Substitutions in a nanobody against an Enterobacteriaceae prophage protein

A surface that mixes hydrocarbon side chains, carboxylates and exposed peptide groups poses a problem of compensation: a binder must cover the nonpolar parts while replacing the hydrogen bonds that buried polar groups lose with water. The target here, a prophage protein from Enterobacteriaceae, presents such a surface to a nanobody. All structures and outcomes below are model-based predictions, untested by experiment.

Target sequence: MMSTPFYKVRQLASSSGWQLRFEGRSDWLPIAAWANVEMCIDGDTVEIIIPCVASRDGCIEPTDMAAEIREVKHEQ

Starting nanobody: QVQLQESGGGLVQAGGSLRLSCAVSGITSSSNWRYWYRQAPGKQRELVAIIIFGRFEGYADSAKGRFTISRDNTKNTVYLQMDNLKPEDTAVYYCNAEYRSESYWGQGTQVTVSS

Numbering runs sequentially along each chain, without an antibody scheme. Initially, binder L47, I50 and I52 cover target I41, V46 and I48, while the backbone of binder Y59 pairs with target E47. Binder W33 meets target M39 and D64, and binder F53, R55 and F56 gather around target I69. Each mutant is compared with the template, the best design so far, and all substitutions are in the binder.

1. With E57→D, predicted binding to the target gets worse. In CDR2, E57 only grazes target E47 and I48, and the mutant cannot be placed reliably. Aspartate holds the same charge closer to the backbone and may disturb the local conformation, but the contacts offer no explanation.

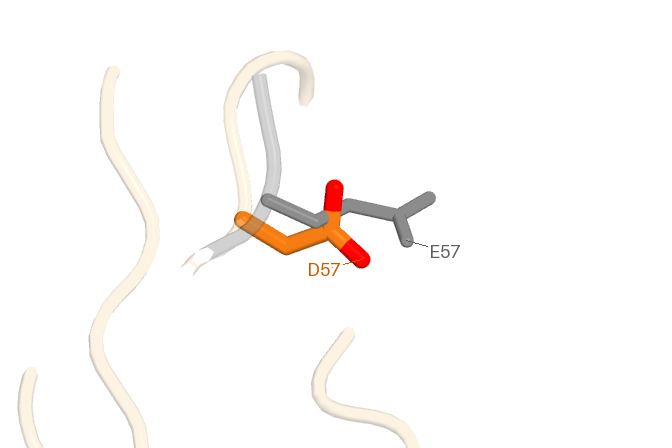
E57→D, with no target residue near enough to draw; close-ups show old side chains in gray, new ones in orange and target residues in blue. Throughout, dashed lines are the polar contacts of just the one model drawn; the text counts only contacts that most of the models share.

2. F53→W + R55→E + S101→G appears to impair predicted binding. F53 rests against target P51, A66 and I69, and R55 against target W18 and I69; S101, in CDR3, has no steady partner. The mutant's placement is uncertain. A larger ring or a reversed charge could be responsible, and their effects cannot be separated.

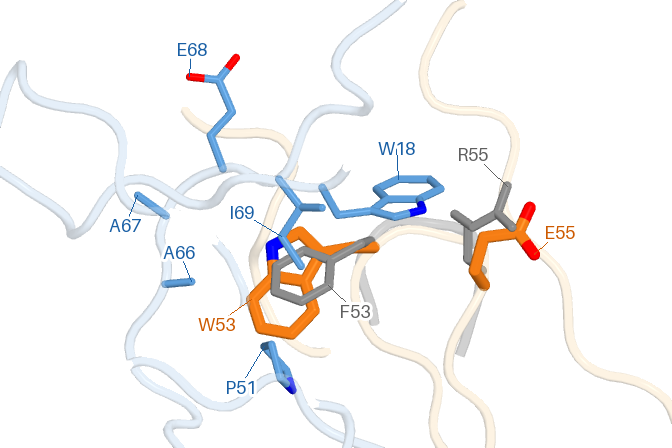
F53→W and R55→E with target W18, P51, A66, E68 and I69.

3. Here R55→G + G58→Y lowers computed binding, and no dependable complex emerges. Glycine removes the side chain that reaches target W18 and I69. Tyrosine adds a ring where G58 skims target V46, E47 and I48, and there may be little room so near that strand.

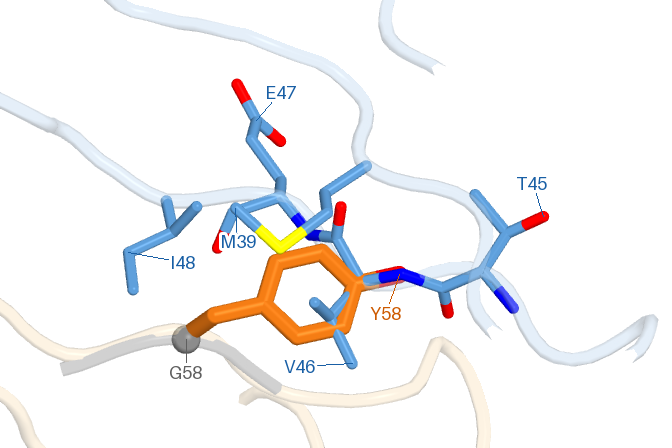
G58→Y laid onto the earlier design's pose, with target V46, E47 and I48.

4. When it comes to S29→V + S30→Y + S31→V, modelled binding weakens. These CDR1 serines lie at the margin of the interface, brushing target A67. The mutant has no well-defined position, so the cause is unclear; bulkier, less polar residues may alter the loop's shape.

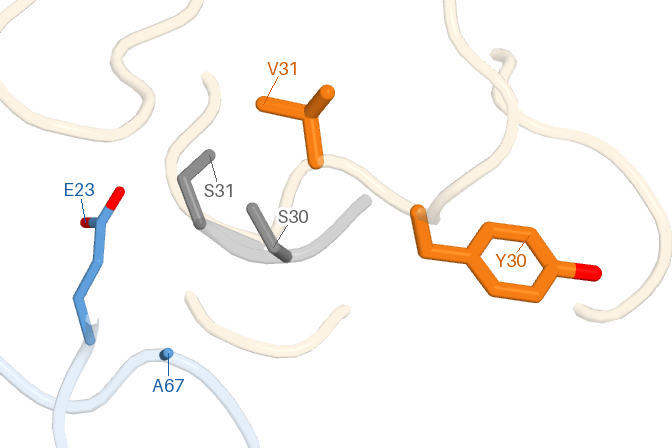
S30→Y and S31→V laid onto the earlier design's pose, with target E23 and A67.

5. F53→N appears to improve predicted binding. The ring's contacts with target P51, A66 and I69 give way to a hydrogen bond from asparagine to the A66 backbone. Binder S31 also gains a hydrogen bond to target E23, while binder W33 reaches target P5 and binder I52 reaches target M39. A small amide probably suits the exposed peptide groups and lets the nanobody settle differently. This mutant becomes the template.

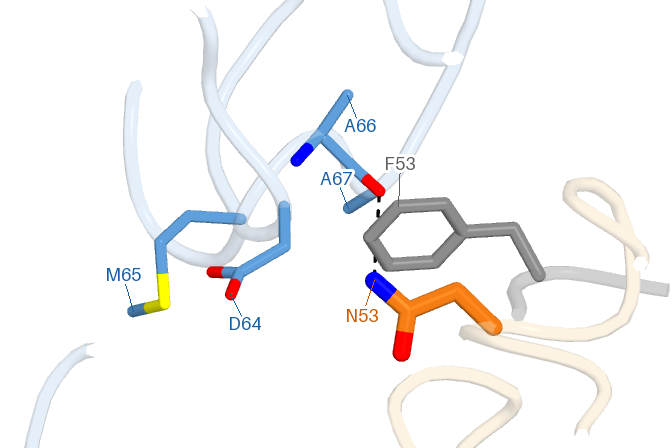
F53→N with target D64, M65, A66 and A67, the old binder laid onto the new pose.

6. Here F56→L + S101→T keeps computed binding about steady. F56 spans target I48, I50, P51, A66 and I69, whereas leucine retains only I69. T101 makes firmer contact with target M1, and binder S31 loses its hydrogen bond to target E23. Gains and losses may offset each other; the template stays.

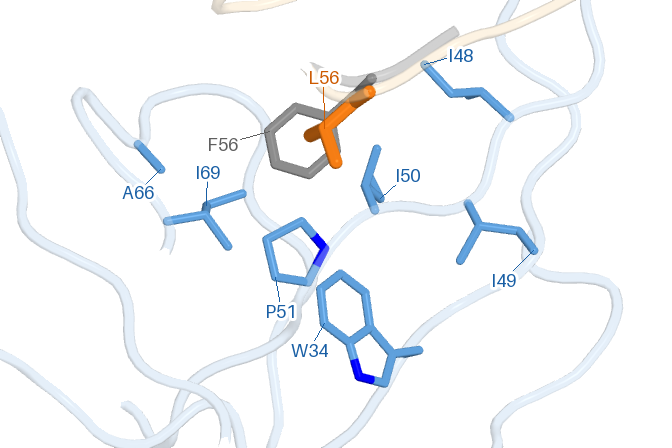
F56→L with target I48, I50, P51, A66 and I69.

7. As for N53→D, predicted binding declines. The hydrogen bond to the target A66 backbone disappears, as does binder F56's contact with that residue. Aspartate has nearly the shape of asparagine but cannot donate a side-chain hydrogen bond, and it brings negative charge near target D64. The position seems to need more than small size.

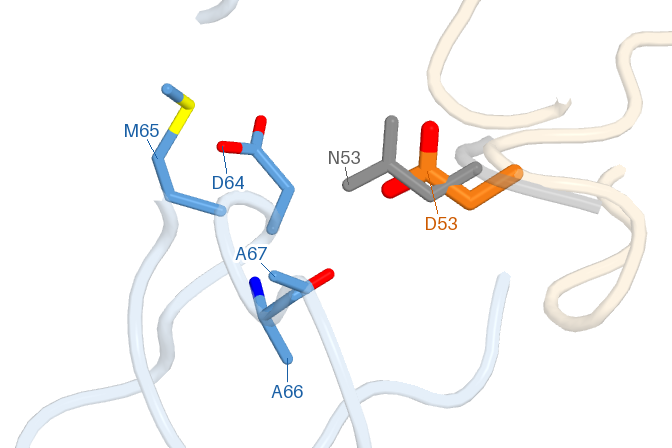
N53→D with target D64, M65, A66 and A67.

8. R55→H + F56→Y appears to impair modelled binding severely, leaving no trustworthy arrangement. Histidine is shorter than the arginine that touches target I69, and usually neutral. Tyrosine adds a hydroxyl to a ring surrounded by target I48, I50 and P51, where burial could be costly. Either change may be responsible.

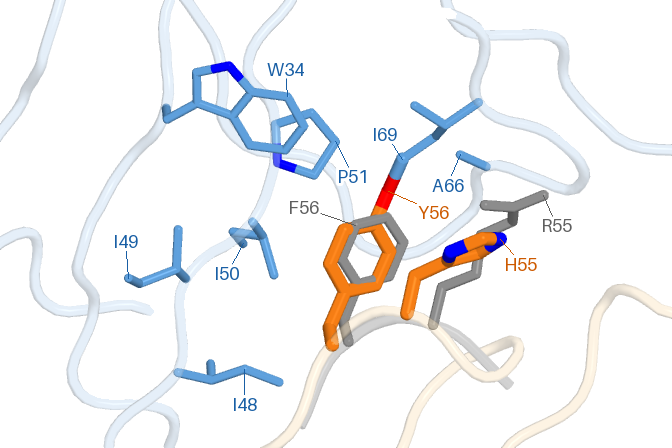
R55→H and F56→Y with target W34, I48, I50, P51 and I69.

9. Here R55→K + E57→P raises predicted binding. Where arginine touches target I69, lysine lies along target A67 and E68 and forms a salt bridge with the latter. Binder N53 adds a hydrogen bond to the target D64 backbone. Proline remains as peripheral as glutamate, but may stiffen CDR2 and removes a negative charge near target E47. Their separate shares are unknown, and both enter the template.

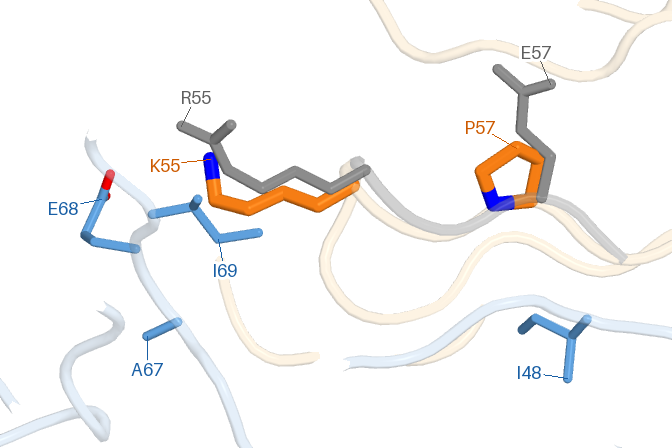
R55→K and E57→P with target I48, A67, E68 and I69.

10. With I52→Y + F56→V, computed binding falls sharply, and the mutant's position is unresolved. I52 fits among target M39, I48 and D64, while F56 covers target I48, I50, P51 and A66. Tyrosine may overfill the first space, and valine may leave the second partly empty.

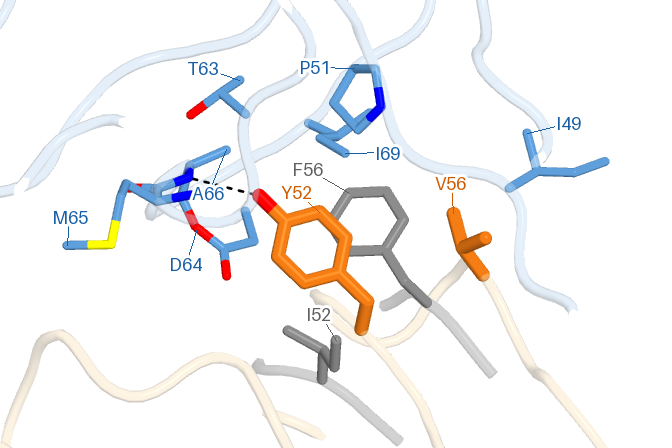
I52→Y and F56→V with target P51, D64, M65, A66 and I69.

11. S31→R + W33→T appears to weaken predicted binding. Arginine replaces the serine hydrogen bond to target E23 with a salt bridge, but threonine loses the indole's contacts with target M39 and D64. Binder L47's backbone bond to target D44 and binder K55's salt bridge also go. A new ion pair at the rim plausibly cannot repay the loss of a large ring.

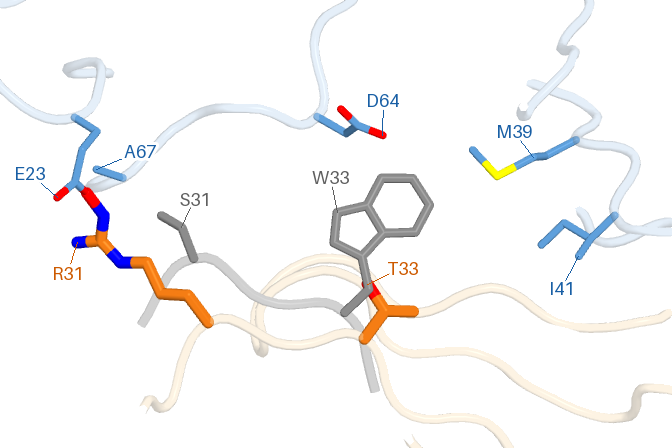
S31→R and W33→T with target E23, M39, I41, D64 and A67.

12. Here S31→N + Y59→N lowers modelled binding. N31 keeps the hydrogen bond to target E23 and adds contact with target A67, while N59 preserves the backbone pairing with target E47. Binder K64, however, no longer lies against E47. That modest loss explains the result only in part.

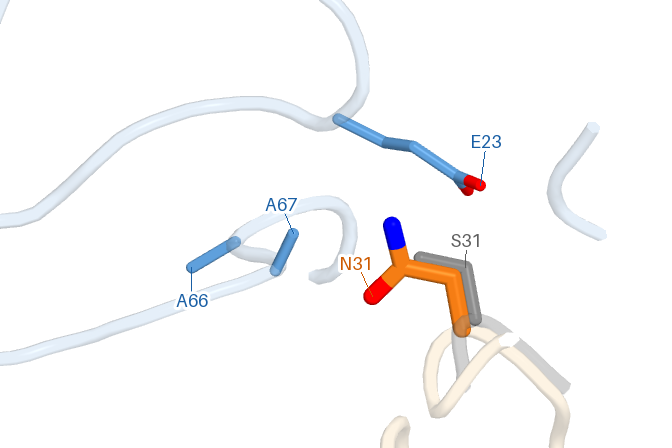
S31→N with target E23, A66 and A67.

13. When it comes to Y59→K, predicted binding gets worse. The backbone pairing with target E47 survives, and binder D61 gains another with target T45. Yet binder K64 loses both its close contact and its salt bridge with E47. The new lysine forms no replacement ion pair and may repel its positively charged neighbour.

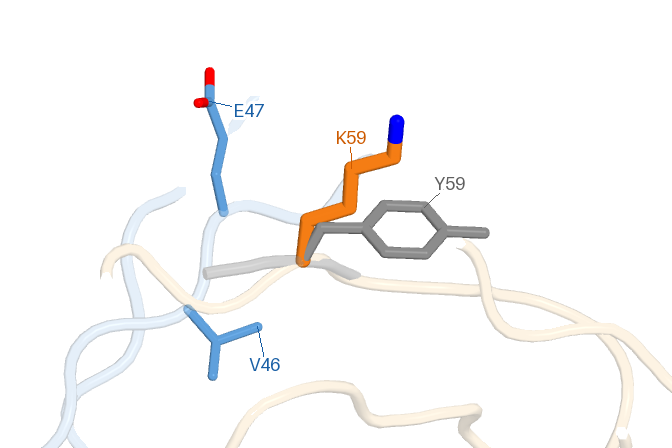
Y59→K with target V46 and E47.

14. Y35→N + F56→N + Y59→L appears to reduce computed binding greatly, and the complex is poorly defined. Y35 only brushes target I41, and Y59 binds through its backbone. Suspicion therefore falls on the polar amide replacing F56 amid target I48, I50 and P51, although this mutant does not isolate it.

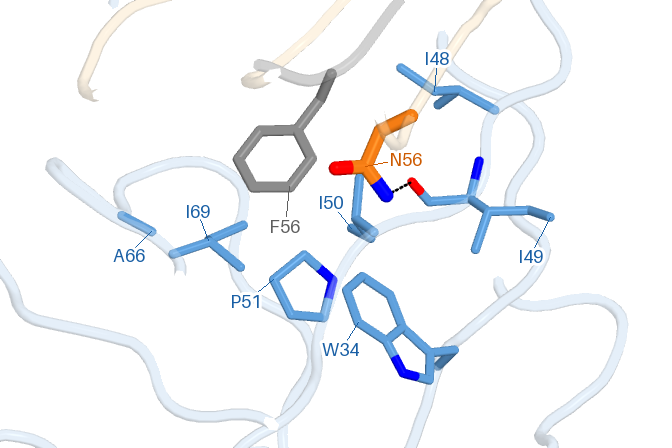
F56→N with target W34, I48, I50, P51 and I69.

15. Here N53→W + K55→R lowers predicted binding steeply. Tryptophan covers target P51, A66 and I69 and still bonds to the A66 backbone, but not to that of D64. Arginine turns to target W18, abandoning the salt bridge with target E68. Binder S31, L47 and I52 lose links to target E23, D44 and M39, respectively. Local gains seem to come at the expense of the overall fit.

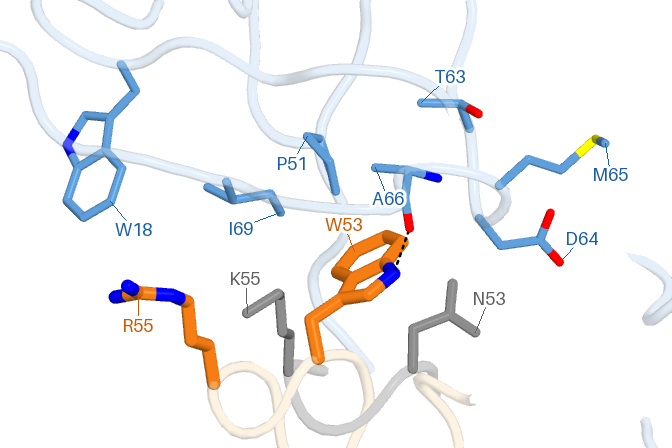
N53→W and K55→R with target W18, P51, D64, A66 and I69.

16. With N53→L, modelled binding becomes far weaker. Leucine touches target A66 and A67 but cannot make asparagine's hydrogen bonds to the target backbone. Binder K55 shifts from target A67 and E68 toward I69, and binder I52 leaves target M39. Together with the aspartate mutant, this suggests that position 53 needs a compact hydrogen-bond donor.

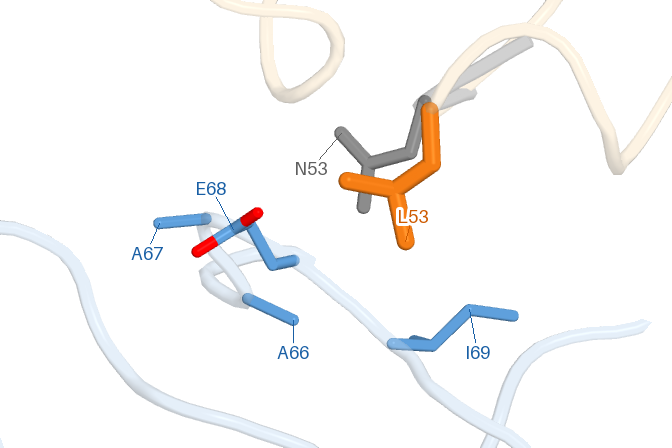
N53→L with target A66, A67, E68 and I69, the old binder laid onto the new pose.

17. Y59→L appears to have little effect on predicted binding. The backbone pairing with target E47 persists, although binder L47 and N53 lose hydrogen bonds to target D44 and D64, respectively. Unlike the asparagine and lysine mutants, this one preserves binder K64's contact with E47, perhaps because a nonpolar neighbour supports it. The template keeps tyrosine.

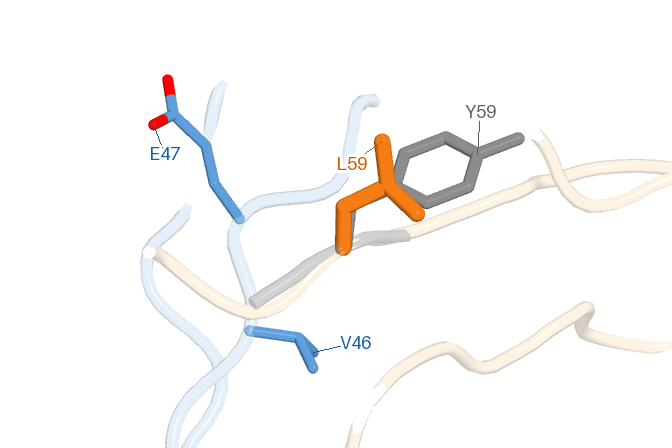
Y59→L with target V46 and E47.

18. Here S31→L + Y35→R + S101→G raises computed binding. Leucine trades the hydrogen bond to target E23 for contact with target E23 and M65. R35, replacing a ring that scarcely meets the target, hydrogen-bonds to target S3. G101 gains a backbone pairing with target M1, and binder E98 now touches target M2 and bonds to S3. Engaging the target's N-terminus probably helps, though no single substitution can take the credit. All three join the template.

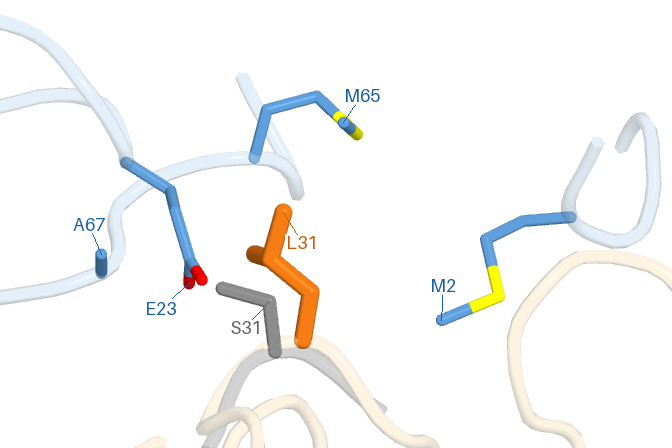
S31→L with target M2, E23, M65 and A67.

19. As for S30→K + G58→H + Y99→F, predicted binding drops markedly, with no reliable placement. S30 lies loosely by target E23 and A67, and Y99 by target M2. As in mutant 3, a ring replaces G58 beside the target strand from V46 to I48. Crowding is plausible, but neither mutant changes this glycine alone.

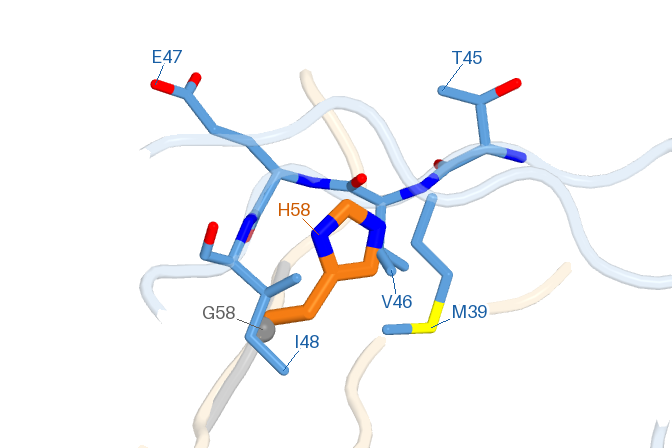
G58→H laid onto the earlier design's pose, with target V46, E47 and I48.

The best design overall is mutant 18, carrying S31→L + Y35→R + F53→N + R55→K + E57→P + S101→G. It is predicted to bind far better than the starting nanobody, with moderate confidence in the modelled interface.

Final nanobody: QVQLQESGGGLVQAGGSLRLSCAVSGITSSLNWRRWYRQAPGKQRELVAIIINGKFPGYADSAKGRFTISRDNTKNTVYLQMDNLKPEDTAVYYCNAEYRGESYWGQGTQVTVSS

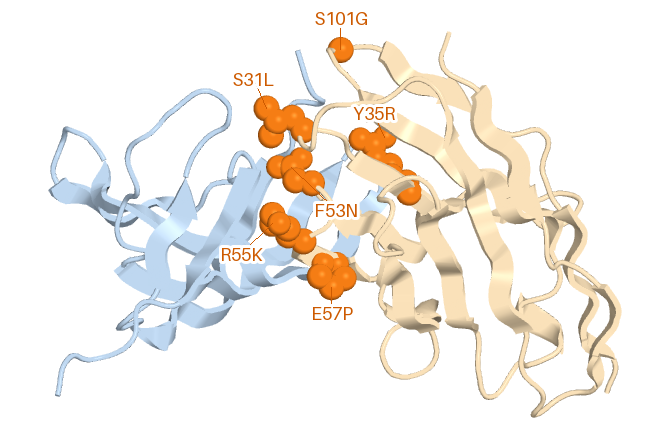
The final complex, with the target pale blue, the binder pale orange and side chains that differ from the start as orange spheres.

For this target, the predictions favor a hydrophobic centre bordered by well-placed hydrogen bonds. Binder W33, L47, I50, I52 and F56 cover target M39, V46, I48, I50 and P51. The clearest preference is for asparagine at binder position 53, facing the backbone of target D64 and A66. Binder position 59 pairs its backbone with target E47 and accepts tyrosine or leucine, while binder K64 supplies the countercharge. Support for the rest comes from combined changes: binder K55 near target E68, alongside P57, and binder L31 against target M65, with R35 and G101 joining E98 at the target's N-terminus.

The predictions disfavor acidic or bulky nonpolar residues at binder position 53, aspartate at 57 and lysine at 59. Less certainly, they argue against shrinking W33, enlarging I52 or G58, and placing a small or polar side chain at 56.